# Substitutions in a nanobody against bacterial glutaredoxin

The target was a bacterial glutaredoxin.

Target sequence: MSSVIVYTGILCGFCDRAKGLLKEKNIKFKEINIFEQPEKKDEMINLSGGRMTVPQIFIGNKHIGGWDDLYKLNNEGHLENILKSEGIE

Starting nanobody, numbered sequentially along the chain: QLQLVESGGGLVQAGGSMRLSCAASGSISYYIMGWHRQAPGKQRELVAAIAGGRLIYDDSVKGRFTISRDNTKNTVYLQMNSLKVEDTAVYYCARITNSGGIYNFYWGQGTQVTVSS

The two are predicted to dock like this:
């Protein structure tokens, strides 16, 4: 089953905003904090095609990007369609 | 050339206490300083950190471990009380930067802590 994954860190306002949006829309997600699990930083970079910043959001197999990308998808009304296409609600 | 040297590790009985030290060859002021540990067969995971005046603890060590620092000695400490067998790990000191969401870790060499039953 596909899942929503958010890579985060500490002292990260954009991470808080990304998690907040997902919670508001009742979207379950797994948080991977790369400060808590440093090896997950390399994983994030590899899966995102070289993005080095947090947050990074994945919906199923699709890399959404950071906070700005998630916010844009939501405002354009595309987030729900992406969730469906990736097998999430 | 920053160097971080951990000390104070060793063998301790469960329920015991131990204090780790991390001496830096340069200033630790204005940096995130932390302790991570790597248990057998696992990846490094956060134990505790000092970040911007905040103290951060992994839930598994809250109330048992205390992180502190002495900026005049460029040294970070980890006081570990009520030790459990599952605390057995190599403990790494780190100086950590976060530049625009990019985390960089500078690691010490680690010190072994073994908790026997």
């Amino acid at each position: 089953m596909s899942s929503v994954i958010v890579y985060t860190g500490i002292l990260c306002g954009f991470c808080d905003r990304a998690k907040g949006l997902l919670k508001e829309k009742n979207i379950k997600f797994k948080e991977i904090n790369i400060f808590e699990q440093p090896e997950k930083k390399d994983e994030m970079i590899n899966l995102s095609g070289g993005r080095m910043t947090v947050p990074q959001i994945f919906i199923g197999n699709k890399h959404i990007g950071g906070w700005d990308d998630l916010y844009k998808l939501n405002n354009e009304g595309h987030l729900e369609n992406i969730l469906k296409s990736e097998g999430i609600e | 050339q920053l160097q971080l040297v951990e000390s104070g590790g060793g063998l301790v009985q469960a329920g015991g206490s131990m204090r780790l030290s991390c001496a830096a060859s340069g200033s630790i002021s204005y940096y995130i300083m932390g302790w991570h540990r790597q248990a057998p067969g696992k990846q490094r995971e956060l134990v505790a950190a000092i970040a911007g005046g905040r103290l951060i603890y992994d839930d598994s060590v809250k109330g048992r471990f205390t992180i502190s620092r002495d900026n005049t000695k460029n040294t970070v400490y980890l006081q570990m009380n009520s030790l459990k067998v599952e605390d057995t790990a190599v403990y790494y000191c780190a100086r950590i930067t976060n530049s625009g969401g990019i985390y960089n870790f500078y690691w010490g060499q680690g010190t072994q802590v073994t908790v026997s039953s």

All structures and binding effects here are computed predictions, not experimental findings.

## Asparagine in place of Arg54, tyrosine in place of Asn104

This double change was predicted to be about neutral for binding. In the binder's CDR2, Arg54 had rested against target Leu11, which the shorter asparagine only grazed. In CDR3, position 104 made marginal contact with target Lys41 as either residue. The arginine's packing therefore seemed dispensable, and the starting design remained the template.

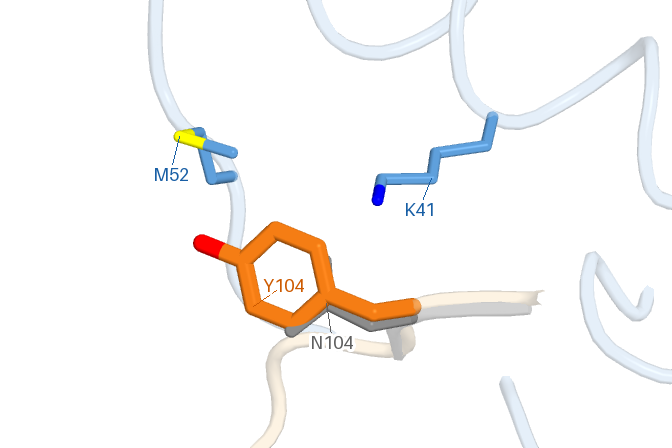
Tyrosine in place of Asn104 near target Lys41 and Met52, with the old side chain gray, the new one orange and target residues blue. Here and below, any dashes link polar atoms that lie close in one sampled model; the text follows the consensus of the predictions, so the two can differ.

## Valine in place of Ile32, proline in place of Arg54, methionine in place of Ile56, glycine in place of Asn98

These substitutions left the nanobody a far weaker predicted binder. In the template, Ile32, Arg54 and Ile56 had packed against target Phe35, Leu11 and Ile10, respectively, while Asn98 brushed the last two. The variant could not be placed reliably on the target, so no particular contact explained the loss. It was set aside.

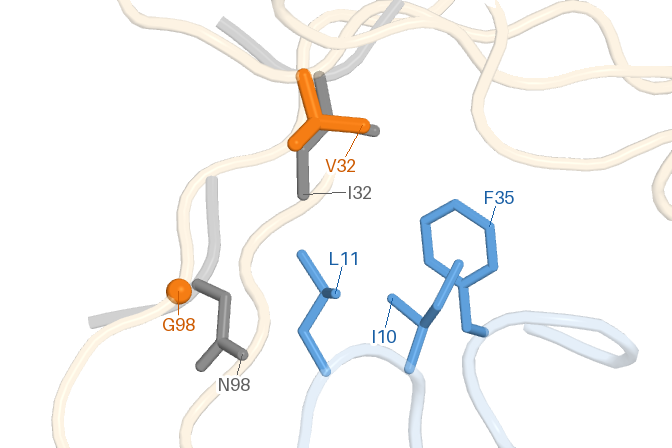
Valine in place of Ile32 and glycine in place of Asn98, with target Ile10, Leu11 and Phe35.

## Histidine in place of Tyr103

Predicted binding after this substitution was better than that of the template. Like tyrosine, histidine sat against target Gly9, Ile10, Ile34 and Phe35, hydrogen-bonded to the Ile10 backbone, and used its own backbone to bond with target Lys41. The difference appeared nearby, where binder Asn98 gained hydrogen bonds to the backbone of target Ile10 and Leu11. The smaller ring may have let CDR3 settle more comfortably while still supplying a flat face and a polar group. This variant became the template.

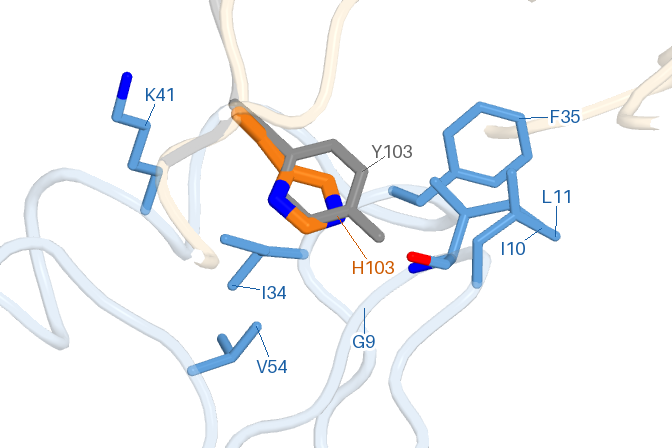
Histidine in place of Tyr103 among target Gly9, Ile10, Leu11, Ile34, Phe35 and Lys41.

## Glutamate in place of Gly53

In the model, this variant behaved as a binder roughly equivalent to the template. Neither residue made lasting contact with the target, so the added charge presumably had no partner there. Gly53 was kept.

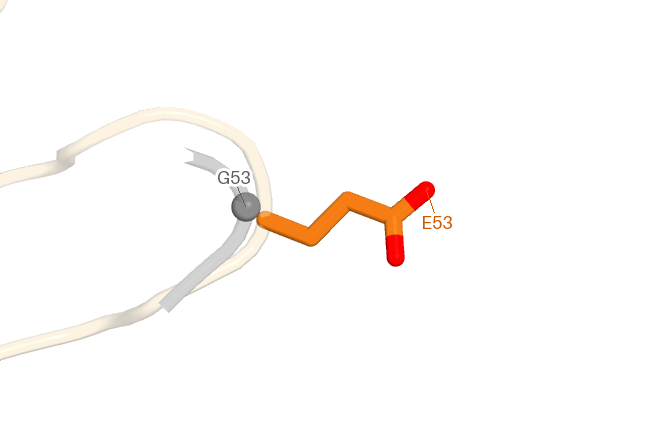
Glutamate in place of Gly53, with no target residue close enough to be drawn.

## Leucine in place of Ile32 and Ala51, serine in place of Gly101, asparagine in place of Ile102

When these substitutions were made, predicted binding went down. Leu32 still met target Phe35 but lost Leu11, and Leu51 traded alanine's packing on target Ile10 for a glancing contact with Leu11. Ser101 preserved the backbone hydrogen bond with target Val54 and added packing there. Asn102 bonded to target Lys41 but gave up isoleucine's contacts with Met52 and Thr53. Lost nonpolar packing was a plausible cause, though no substitution was isolated. None was kept.

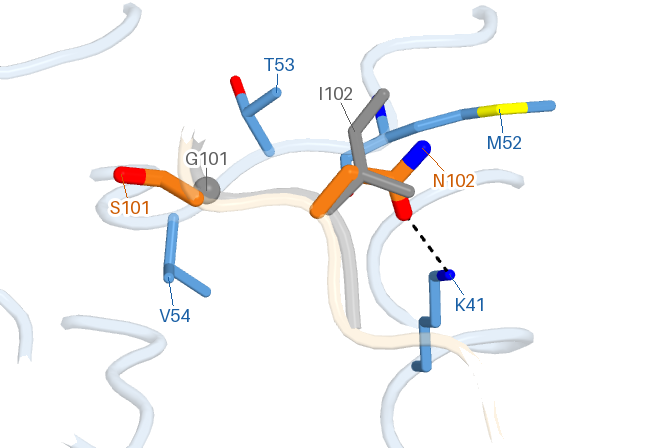
Serine in place of Gly101 and asparagine in place of Ile102, with target Lys41, Met52, Thr53 and Val54.

## Glycine in place of His103

This change was predicted to hurt binding severely. The ring's packing against target Gly9, Ile10, Ile34 and Phe35 vanished along with both hydrogen bonds, leaving only a faint contact with Lys41. The loop also rearranged: binder Gly101 switched its backbone bond from target Val54 to Ile10, and binder Asn98 lost its bond to target Leu11. New packing by binder Arg54 and Ile102 did not compensate. The ring probably both filled this site and held CDR3 in register, and His103 stayed.

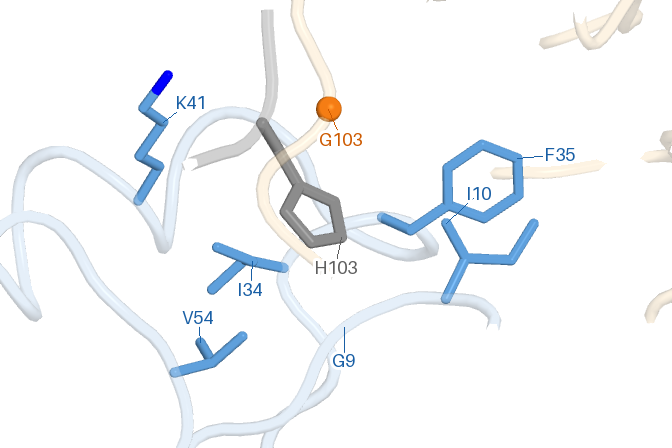
Glycine in place of His103, with target Gly9, Ile10, Ile34, Phe35, Lys41 and Val54.

## Phenylalanine in place of Ile32

This substitution left the nanobody a weaker binder in the prediction. Ile32, in CDR1, had spanned target Leu11 and Phe35. Phenylalanine lay against Ile10 and Leu11 instead, and binder Asn98 lost its hydrogen bond to the Leu11 backbone. The bulkier ring apparently could not occupy isoleucine's place beside Phe35. The template was unchanged.

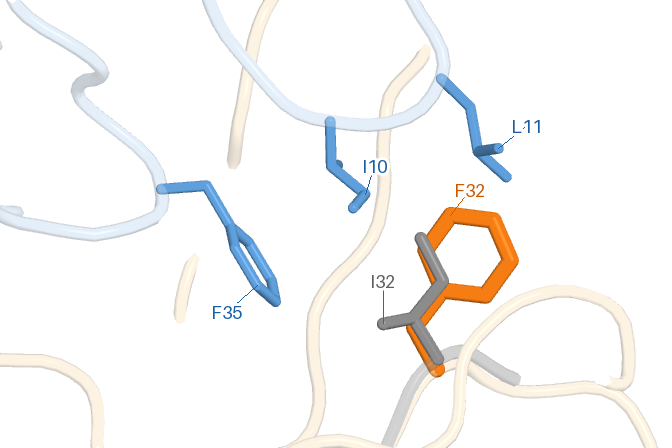
Phenylalanine in place of Ile32, with target Ile10, Leu11 and Phe35.

## Isoleucine in place of Asn98, tyrosine in place of His103

Computed binding after this pair was worse than that of the template. Ile98 packed against target Leu11, but its side chain could not make asparagine's hydrogen bonds. Tyr103 retained histidine's bonds while shifting some packing from target Ile10 to Val54. Binder Gly101 lost its backbone bond with Val54, and binder Ile102 lost contact with target Thr53. This fitted the earlier preference for histidine, although the two effects could not be separated. The pair was dropped.

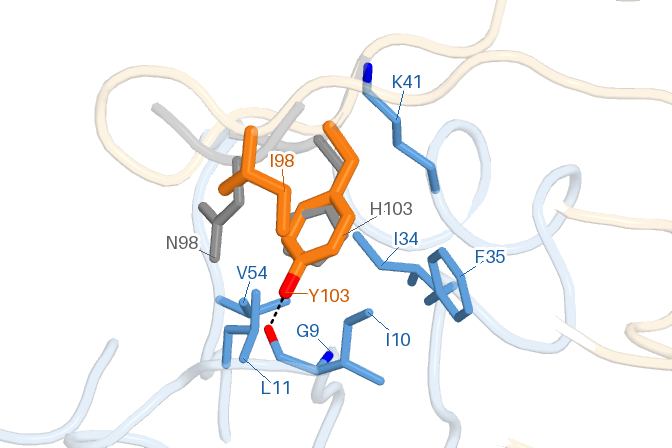
Tyrosine in place of His103 and isoleucine in place of Asn98, with target residues including Ile10, Leu11, Phe35 and Val54.

## Proline in place of Ile32

This variant behaved as a compromised binder in the model. Proline retained the contact with target Leu11 but not Phe35, and binder His103 also came off that ring. Farther away, the backbone of binder Arg44 lost a hydrogen bond to target Glu39. Both single substitutions at position 32 had now given up Phe35, suggesting that this contact mattered. Ile32 was retained.

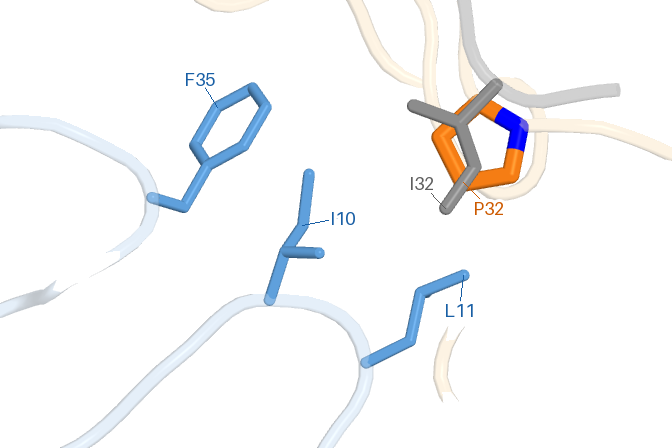
Proline in place of Ile32, with target Ile10, Leu11 and Phe35.

## Isoleucine in place of Ala51 and Phe105, phenylalanine in place of Ile56, tryptophan in place of Ile96

With these substitutions, predicted binding fell sharply. In the template, Ala51 and Ile56 had contacted target Ile10, Ile96 had met target Phe35, and Phe105 had covered target Phe35 and Pro38. No dependable bound structure emerged. Enlarging three interface residues while removing an aromatic ring may have spoiled the fit, even though all remained hydrophobic. The template stood.

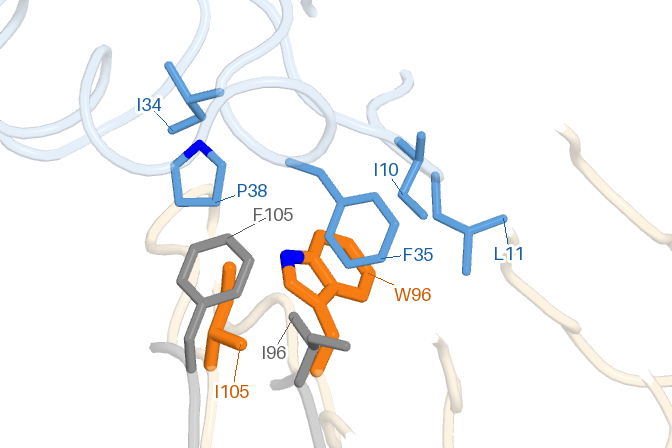
Isoleucine in place of Phe105 and tryptophan in place of Ile96, with target Ile10, Leu11, Ile34, Phe35 and Pro38.

## Tyrosine in place of Ile96, His103 and Phe105, valine in place of Ile102

This combined change was predicted to hurt binding badly. Tyr96 still touched target Phe35, but positions 103 and 105 no longer did. Tyr105 kept target Pro38 and gained a hydrogen bond to the Ile34 backbone, while the shorter Val102 held target Met52 but lost Thr53. Binder Arg44 and Asn98 also lost their hydrogen bonds to the target. Thinner packing around Phe35 probably contributed, and the variant was discarded.

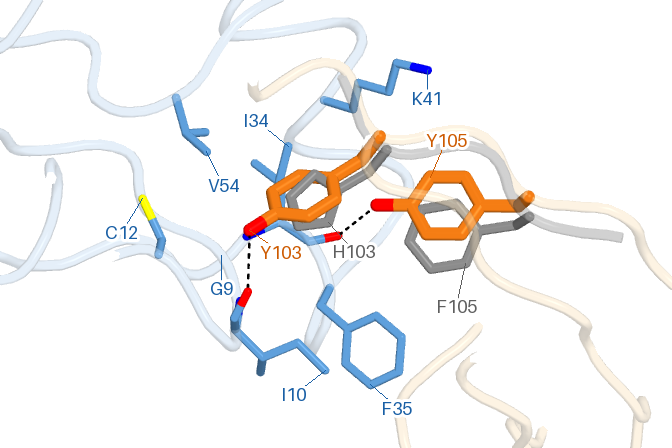
Tyrosine in place of His103 and Phe105, with target residues including Ile10, Ile34, Phe35, Lys41 and Val54.

## Threonine in place of Asn98, arginine in place of Ser99

Modelled binding after these substitutions was better than that of the template. The contacts did not explain why. Asn98 had bonded to the backbone of target Ile10 and Leu11, which threonine merely skimmed, and position 99 had no persistent target contact before or after. Those hydrogen bonds were evidently not essential. Both substitutions entered the template, with neither earning separate credit.

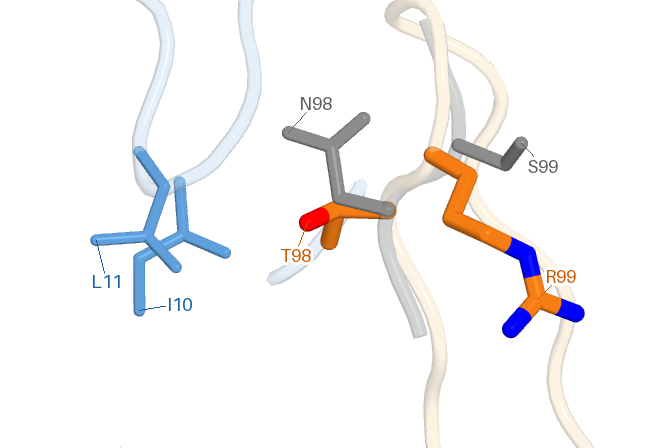
Threonine in place of Asn98 and arginine in place of Ser99, with target Ile10 and Leu11.

## Proline in place of Thr98

This variant was computed to be a poorer binder. Proline packed more fully against target Ile10 and Leu11 than threonine had, but binder Asn104 lost a hydrogen bond to target Lys41. Proline restricts the backbone and lacks an amide hydrogen, so it may have distorted CDR3 enough to outweigh the added packing. It was not adopted.

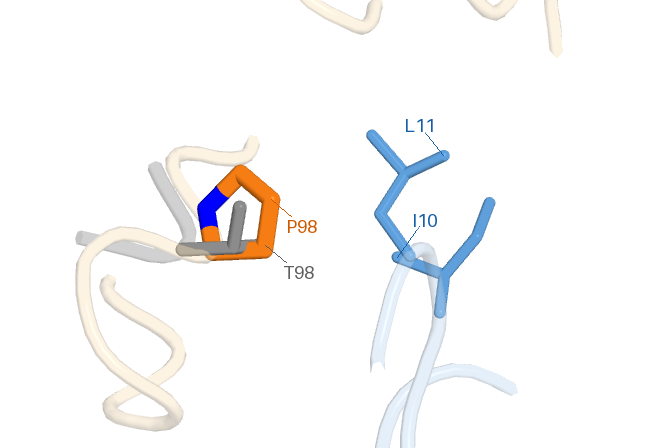
Proline in place of Thr98, with target Ile10 and Leu11.

## Histidine in place of Tyr30, valine in place of Ala51, aspartate in place of Thr97, isoleucine in place of Thr98

When these substitutions were made, predicted binding went up. Ala51 had no stable target contact in this template, whereas valine reached target Ile10 and Leu11. Ile98 turned threonine's light touch into packing against Ile10. Binder positions 30 and 97 made no regular contact in either form. Better coverage of the two aliphatic target residues was a likely explanation, but the four substitutions were only tested together. All were carried forward.

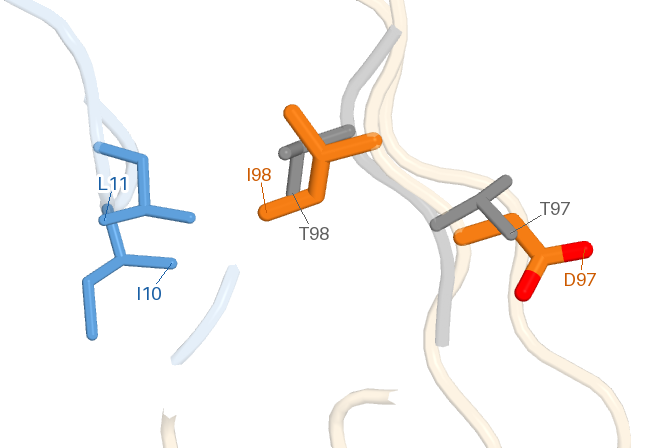
Isoleucine in place of Thr98 and aspartate in place of Thr97, with target Ile10 and Leu11.

## Threonine in place of Ala49, leucine in place of Ile102

This double change was predicted to hurt binding greatly. Thr49 lay against target Phe35 as alanine had, but brought extra bulk and a hydroxyl to that nonpolar contact. Leu102 kept target Thr53, lost Met52 and formed a backbone hydrogen bond to Lys41. Elsewhere, binder Arg44 gained a salt bridge with target Glu39, and binder Ile98 reached target Leu11. Crowding at Phe35 or the loss of Met52 may have outweighed these gains. Neither substitution was kept.

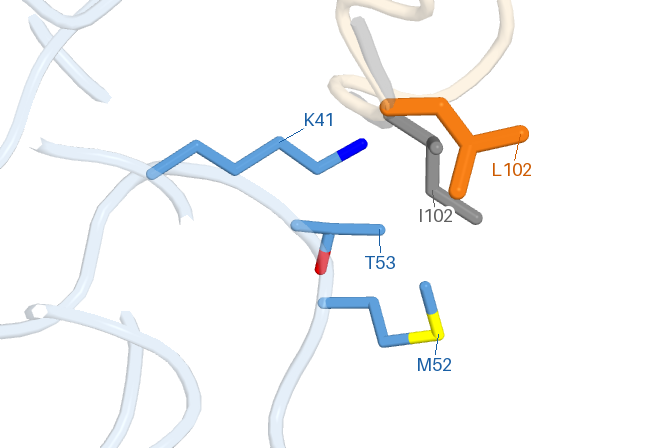
Leucine in place of Ile102, with target Lys41, Met52 and Thr53.

## Leucine in place of Ala49, asparagine in place of Ile102, threonine in place of Asn104, arginine in place of Phe105

These substitutions left a far weaker predicted binder, with no trustworthy placement on the target. In the template, Ala49 and Phe105 had contacted target Phe35, Ile102 had rested on target Met52 and Thr53, and Asn104 had bonded to target Lys41. Bulk and charge beside Phe35 were plausible liabilities, but individual effects could not be resolved. The template was retained.

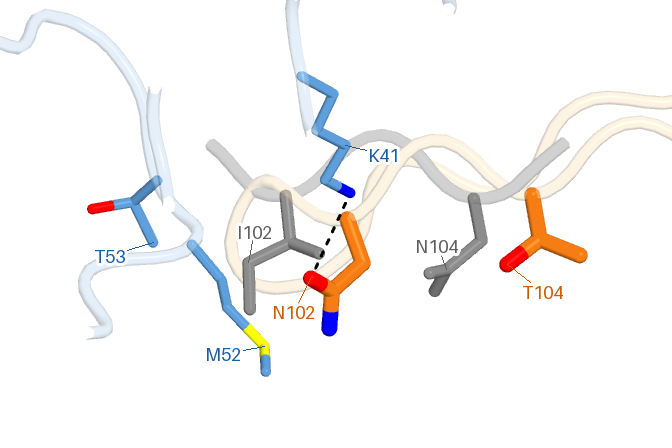
Asparagine in place of Ile102 and threonine in place of Asn104, with target Lys41, Met52 and Thr53.

## The final design

The best design carried His30, Val51, Asp97, Ile98, Arg99 and His103. It was predicted to bind far better than the starting nanobody, and its interface was modelled with confidence.

Final sequence: QLQLVESGGGLVQAGGSMRLSCAASGSISHYIMGWHRQAPGKQRELVAAIVGGRLIYDDSVKGRFTISRDNTKNTVYLQMNSLKVEDTAVYYCARIDIRGGIHNFYWGQGTQVTVSS

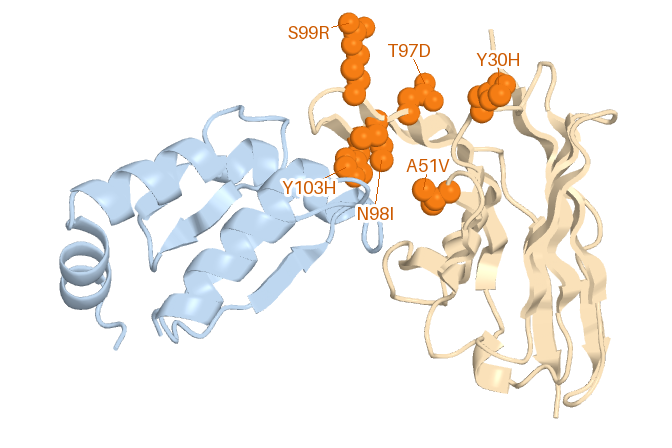
The final complex, with the target pale blue, the binder pale orange and side chains that differ from the start as orange spheres.

## What this target wants from a binder

The predictions favored a snug, largely nonpolar enclosure for target Phe35, built from binder Ile32, Leu46 and Ile96, a small Ala49, and the rings of His103 and Phe105. Unvaried framework residues extended this surface: His36 and Trp107 met target Pro38, Gln43 and Arg44 met target Glu39, and His36 and Leu46 hydrogen-bonded to the target backbone.

The clearest preference was for a compact, hydrogen-bonding ring at binder position 103, where histidine beat tyrosine and glycine fared very poorly. Around it, the favored design paired Gly101 with the backbone of target Val54, Ile102 with target Met52 and Thr53, and Asn104 with target Lys41. Branched aliphatic residues at binder positions 51 and 98 appeared to suit the target's Ile10 and Leu11 patch, although that evidence came from a combined variant.

The predictions disfavored phenylalanine or proline at binder position 32, proline at 98 and removal of the ring at 103. Every variant that replaced Ala49, Ile96, Ile102 or Phe105 also lost ground, always alongside other substitutions. An added hydrogen bond or salt bridge did not rescue variants that gave up established packing.